Side-chain swaps in a nanobody against an ABM domain-containing protein

The starting design is a 119-residue nanobody (VHH), placed with its CDR2 and CDR3 loops against an ABM domain-containing protein from Acidimicrobiales. All structures and binding effects here are computed, not measured, and may be mistaken.

Target sequence: MGFIQVLEIKTSNYGEFEALHEQWLAETTGTRTVVSERICRDRDQPDTYVVIVEFPSYEEAMKNNDLPATATIADGMAAIADQPPTFRNLDLIRTD

Starting nanobody: EVQLLESGGGLVQPGGSLRLSCAASGRPISYYVMAWFRQAPGKERELVSEILYKGTTNYADSVKGRFTISRDNSKNTLYLQMNSLKPEDTAVYYCNAQWYTPFQATDYWGQGTLVTVSS

In silico complex, binder last:
């Protein structure tokens, strides 16, 4: 059963995060374990974005976490963000 | 993948000091946002202090001015200097390492070290 992570990112410049994400997508074509990803802007809270990412399992998410390209992107986060996101780890128990 | 081991806890009188250490192995702590959390009996775990990528430090209001977080990348060790300790600081203290990108975050926890502030 799938694994979902939900991240909340507070930023006045989401474009910088988006640029890192696009770089990662290019570098991990064929190797990343992400099933799907939805990026949302909070309608009620300014400068607040929610990223919903699905993996086949927690173990596959950890493989994604260990990809060399992911480390490069994590280093890029230090250049553009100081504050970490909040996040939740969720087991998918039903899809309709 | 990173393993964290806290030490330096113990029994101390009010007004005393302790220095907690968190030794990391497996990966360099420069790779993570590092933090101290604590959990008092019957209470939820709470953030005490954190040190971010750019060196910015944050503290819970209850410990500002008394506690200092620091890290030594060459020793792969995070520290918490705790001064002017109060009975309400009694808790198990946990080291935390967070790693993240725009689309994934993971954290790692130590086993904890007990601090008791009591006369």
């Amino acid at each position: 059963m799938g694994f979902i992570q939900v991240l909340e990112i507070k930023t006045s410049n989401y474009g910088e995060f988006e640029a890192l994400h696009e770089q990662w997508l290019a570098e991990t074509t064929g190797t990343r374990t992400v099933v799907s990803e939805r990026i949302c802007r909070d309608r009620d809270q300014p400068d607040t974005y929610v990223v919903i990412v699905e993996f086949p399992s927690y173990e596959e998410a950890m493989k994604n976490n260990d990809l060399p390209a992911t480390a490069t992107i994590a280093d890029g986060m230090a250049a553009i963000a100081d504050q970490p996101p909040t996040f939740r780890n969720l087991d998918l128990i039903r899809t309709d | 993948e990173v393993q964290l081991l806290e030490s330096g806890g113990g029994l101390v009188q009010p007004g005393g000091s302790l220095r907690l250490s968190c030794a990391a192995s497996g990966r360099p702590i420069s790779y993570y946002v590092m933090a101290w959390f604590r959990q008092a009996p019957g209470k939820e775990r709470e953030l005490v202090s954190e040190i971010l990528y750019k060196g910015t430090t944050n503290y819970a209001d209850s410990v500002k001015g008394r506690f200092t977080i620091s890290r030594d990348n060459s020793k792969n060790t995070l520290y918490l200097q705790m001064n002017s300790l109060k009975p309400e600081d009694t808790a198990v203290y946990y080291c935390n390492a967070q790693w993240y990108t725009p689309f994934q975050a993971t954290d790692y926890w130590g086993q904890g070290t007990l601090v008791t502030v009591s006369s």

Numbering runs sequentially along each chain and follows no antibody scheme. Binder residues 52 to 56, in CDR2, gather around the target loop bearing D82. Binder residues 98 to 107, in CDR3, spread over target helices (W24, N65, T70, A74), strands (Q5, F55, F87) and loop prolines P84 and P85. Each trial makes swaps in the incumbent, the best binder so far, and is compared with it.

1. Q98F+Q104I+Y108S is predicted to impair binding severely. In the incumbent's CDR3, Q98 lies against target P84 and F87, Q104 hydrogen-bonds to target N64 and the A61 backbone, and Y108 grazes target N65. Isoleucine cannot make those side-chain bonds, but the variant has no reliable pose from which to assign blame.

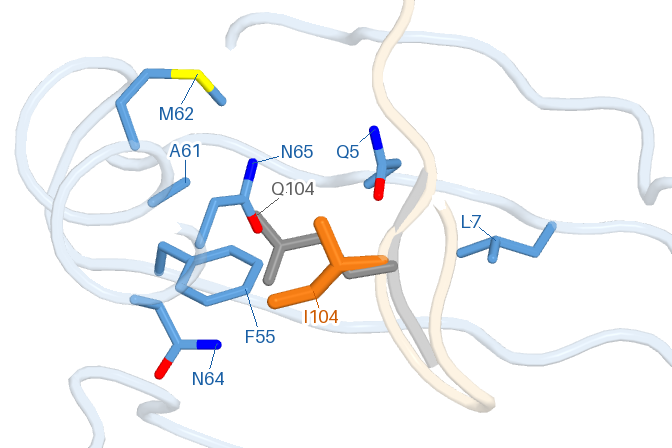
Q104I near target A61, N64 and N65, with the old side chain gray, the new one orange and target residues blue. Only one of the repeated predictions is pictured each time, with dashes for its possible hydrogen bonds; a bond that most other predictions lack is treated as absent in the text.

2. Against the incumbent, R27P+L52Y loses heavily on predicted affinity. R27 in CDR1 has no lasting target contact, while L52 in CDR2 rests on target D82. Proline restricts the backbone and tyrosine adds bulk, but no dependable placement emerges to show whether either matters.

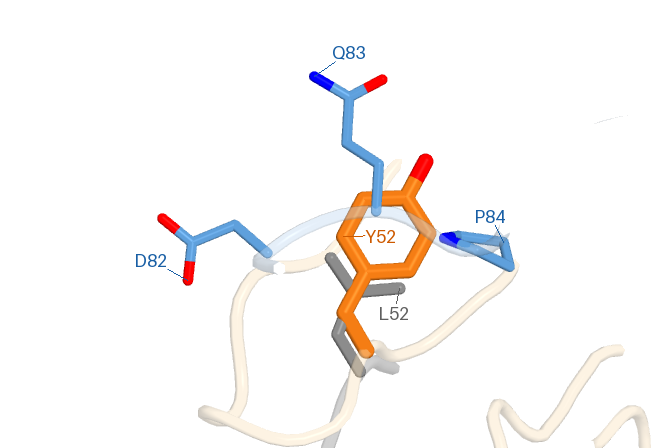
L52Y beside target D82, Q83 and P84.

3. When P28T+W99R is modeled, the complex is stabilized. Position 28 in CDR1 stays clear of the target. In CDR3, W99 covers target N65, T70, A71 and A74, whereas arginine only brushes the two alanines, so the contacts do not explain the gain. Both swaps are carried forward.

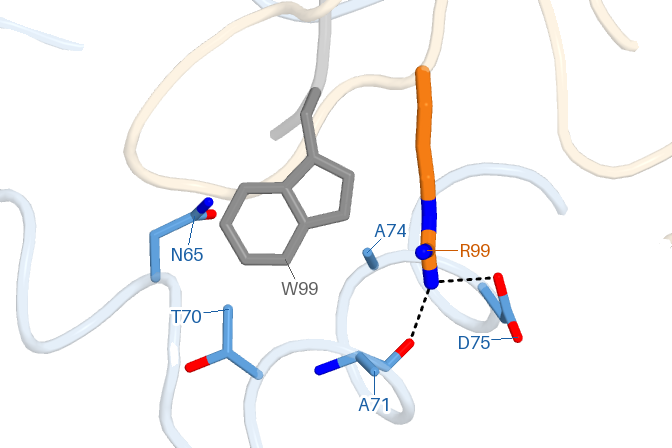
W99R near target N65, T70, A71, A74 and D75.

4. Relative to the new incumbent, Y31F+P102L seems to disfavor complex formation in the model. Either ring at CDR1 position 31 leans on target D75. In CDR3, leucine sits against target L7 and I73, which P102 only skims. This closer hydrophobic contact looks suitable and leaves the loss unexplained.

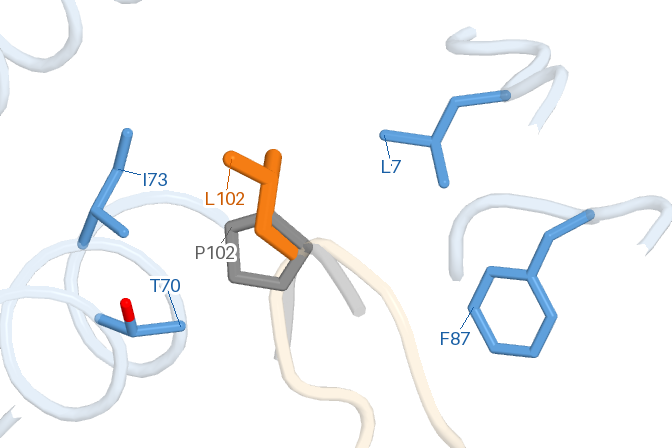
P102L among target L7, T70, I73 and F87.

5. Introduced into the incumbent, P102L+D107E impairs predicted binding. Leucine now meets target W24, in place of proline's light contact with target L7 and I73. Neither acid at CDR3 position 107 engages the target steadily. Leucine's changing partners suggest that it lacks a settled seat in this loop.

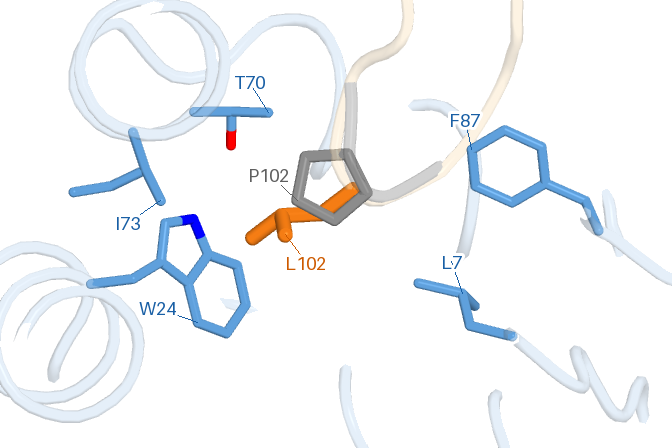
P102L with target L7, W24, T70, I73 and F87.

6. The K54R+T101W variant loses by a wide margin on computed affinity. K54 in CDR2 touches target D82 and bonds to it through its own backbone, and T101 in CDR3 sits against target A74. Tryptophan may be too large beside that helix, though the variant's uncertain pose leaves this a guess.

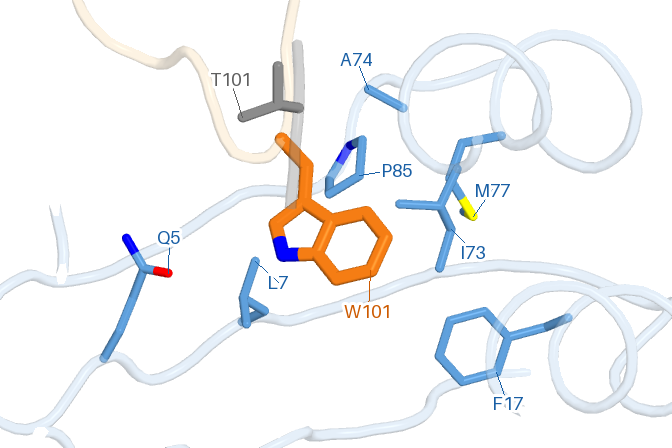
T101W near target F17, I73, A74 and M77.

7. Modeling Y31F+P102L+Q104S destabilizes the complex. F31 keeps the contact with target D75, leucine turns to target T70, and the short serine only grazes target N65, against which Q104 rests, and F87. New contacts from binder K54 to target I80 and binder F103 to target Q5 do not evidently compensate.

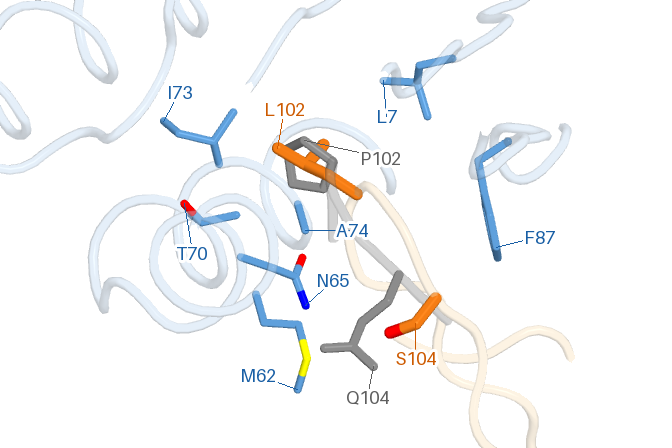
P102L and Q104S among target L7, N65, T70, I73 and F87.

8. R99Y+D107E appears to disfavor complex formation strongly in the prediction. Tyrosine covers target N65, T70 and A74, more than arginine does, and glutamate reaches target F87. Binder R27 also bonds to the target N65 backbone. These added contacts offer no clear reason for the drop.

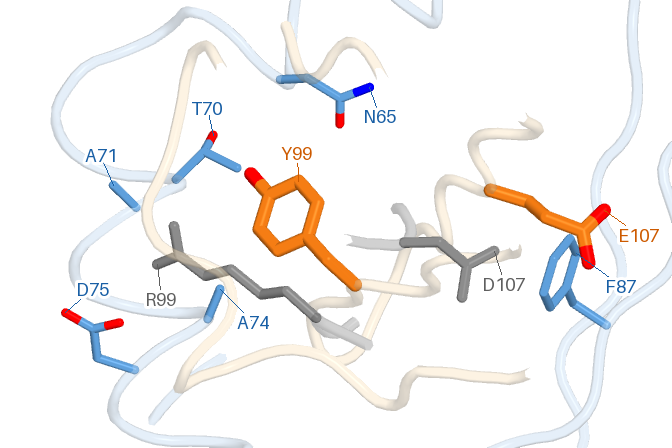
R99Y and D107E with target N65, T70, A74, D75 and F87.

9. In this binder, Y100F+P102L+Q104S is expected to impair binding greatly. The ring at CDR3 position 100 stays on target P84 and P85 and adds F87. Leucine lies against target I73 and M77, and serine hydrogen-bonds to target N65, where glutamine simply rests. Each contact is chemically reasonable, and the cause remains unclear.

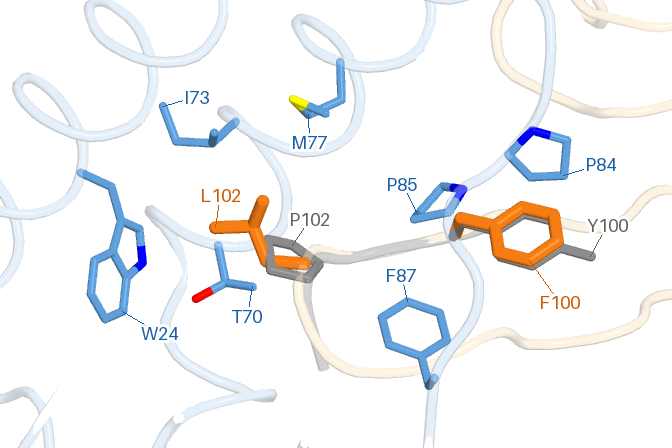
P102L and Y100F near target I73, M77, P84, P85 and F87.

10. Against the incumbent, L52I+T101I+F103Y loses badly on modeled affinity. The original side chains touch target D82, A74 and W24, respectively. The swaps move a branch point, remove a hydroxyl and add one to a CDR3 ring. No credible pose results, so their effects cannot be separated.

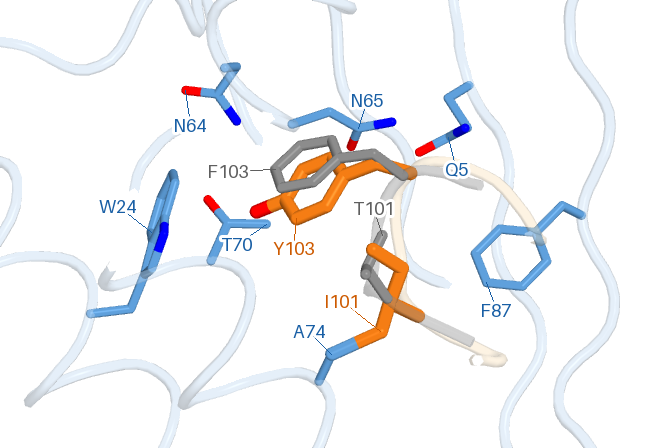
F103Y and T101I near target Q5, W24, N65, T70 and A74.

11. When R99Y+P102L+D107E is modeled, the complex is greatly stabilized. Where arginine only brushes the helix, tyrosine hydrogen-bonds to target D75 and the A71 backbone. Leucine settles against target L7, and E107 makes no stable contact. Without P102L (trial 8) or R99Y (trial 5) the outcome is a loss, suggesting that the two cooperate to seat CDR3. The part played by D107E is unresolved. All three swaps are carried forward.

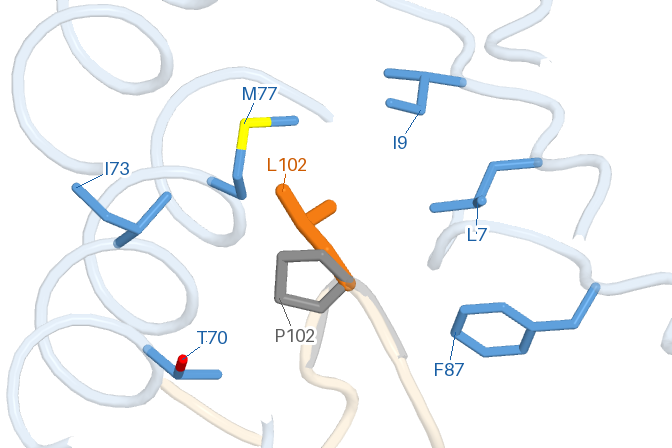
P102L among target L7, I9, I73, M77 and F87.

12. Relative to this new incumbent, T56V+L102D is predicted to disfavor complex formation sharply. Valine in CDR2 loses threonine's hydrogen bond to target D82. Aspartate leaves target L7 and bonds to target H21, close to the like-charged target E37. The binder shifts, gaining salt bridges to target D66 and D82 but losing the links from its R27 and Y99 to target D75, and from its T101 to target N65. Both swaps plausibly contribute.

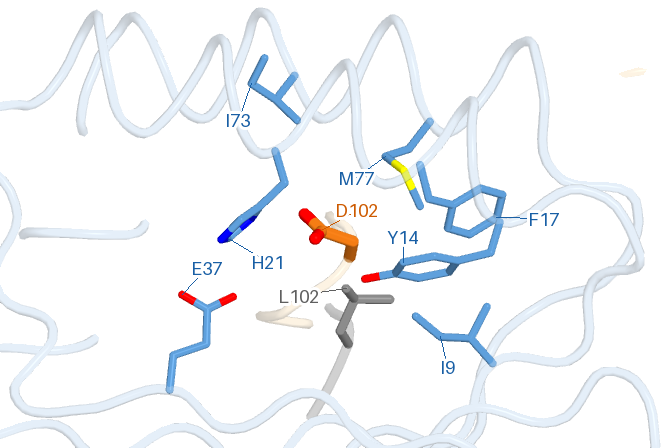
L102D near target F17, H21 and E37, with the old binder laid onto the new pose.

13. L52I+F103Y impairs computed binding severely, and no trustworthy pose is found. In the incumbent, L52 touches target D82 and Q83, while F103 nestles among target W24, F55, N64, N65 and T70. A hydroxyl could crowd that enclosure, but these swaps occur together in trial 10 too, so either may be responsible.

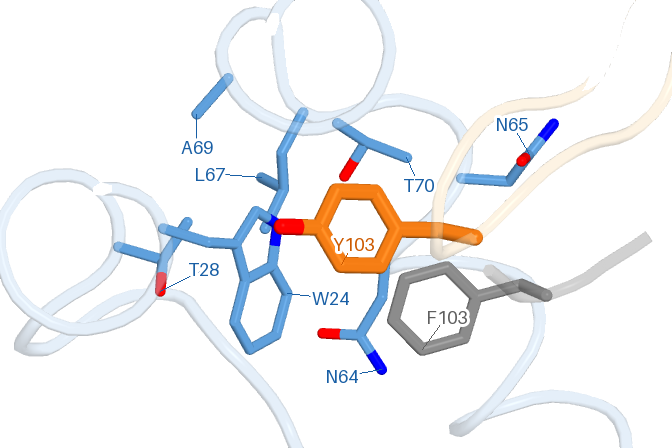
F103Y near target W24, N64, N65 and T70, with the variant laid onto the earlier pose.

14. The Y53F+Y100F variant roughly ties on predicted affinity and is not kept. In CDR2, F53 retains tyrosine's contacts with target A78 and A81 through P84, including the backbone bond to D82. F100 stays on target P84 and P85 but loses F87, while binder Y99 gains target A74. The rings apparently matter more than their hydroxyls.

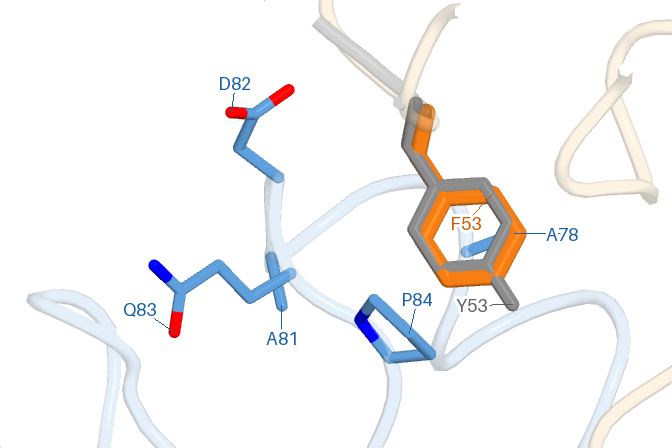
Y53F with target A78, A81, D82, Q83 and P84.

15. With S30T+L52Y, the modeled complex is essentially unaffected, and the incumbent stands. Threonine in CDR1 gives up serine's faint contact with target A78, which binder Y31 now touches. Y52 keeps leucine's contacts with target D82 and Q83 and adds P84. Tyrosine evidently fits here, so the loss in trial 2 may reflect R27P or the earlier background.

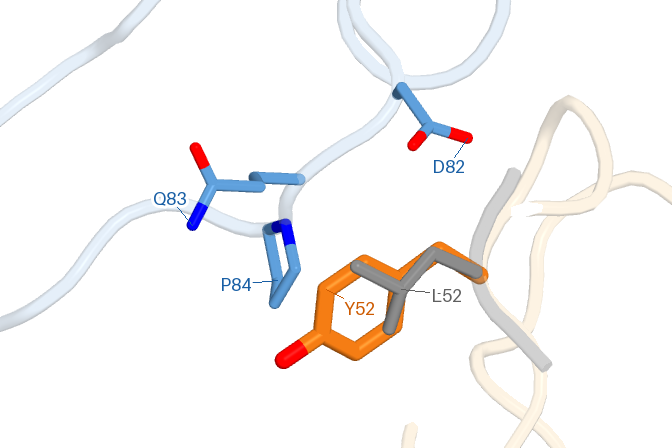
L52Y against target D82, Q83 and P84.

16. Y53N+T56Y seems, by computation, to disfavor complex formation strongly. Asparagine removes the ring lying across target A78 and A81 through P84, and bulky tyrosine replaces the threonine bonded to target D82. Either could unseat CDR2, but the variant's placement is too uncertain to tell.

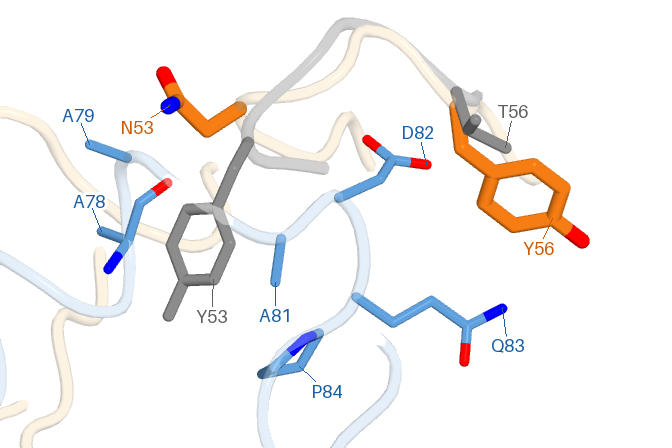
Y53N and T56Y near target A78, D82 and P84, with the variant laid onto the earlier pose.

The best design overall comes from trial 11 and differs from the start by P28T+W99Y+P102L+D107E. It is predicted to bind far better, with a confidently modeled interface.

Final nanobody: EVQLLESGGGLVQPGGSLRLSCAASGRTISYYVMAWFRQAPGKERELVSEILYKGTTNYADSVKGRFTISRDNSKNTLYLQMNSLKPEDTAVYYCNAQYYTLFQATEYWGQGTLVTVSS

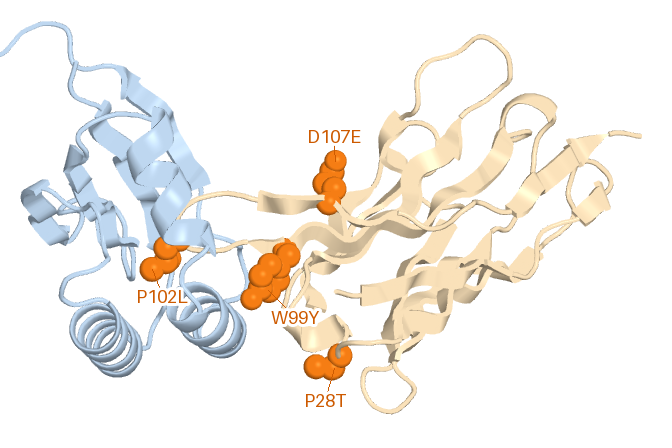
The final complex, with the target pale blue, the binder pale orange and side chains that differ from the start as orange spheres.

The predictions favor a binder that holds the target's D82 loop with CDR2 and fills the neighboring space between helices and strands with CDR3. In CDR2, this means an aromatic ring at 53, leucine or tyrosine at 52, and the small hydroxyl of T56, which joins the backbone of residues 53 to 55 in bonding to target D82. In CDR3, it means hydrogen-bonding Y99 for target D75 together with hydrophobic L102 for target L7, and an aromatic at 100 over target P84 and P85. F103 beside target W24 and polar T101 and Q104 at target N65 complete the loop, while CDR1 supplies the positive R27 opposite target D75.

The predictions argue against an acid at 102, bulk at 101, losing the ring at 53, replacing T56 or Q104, and L52I together with F103Y. Each warning rests on combined swaps, so none is established singly. Extra contacts alone are a poor guide, and positions 99 and 102 are best judged as a pair.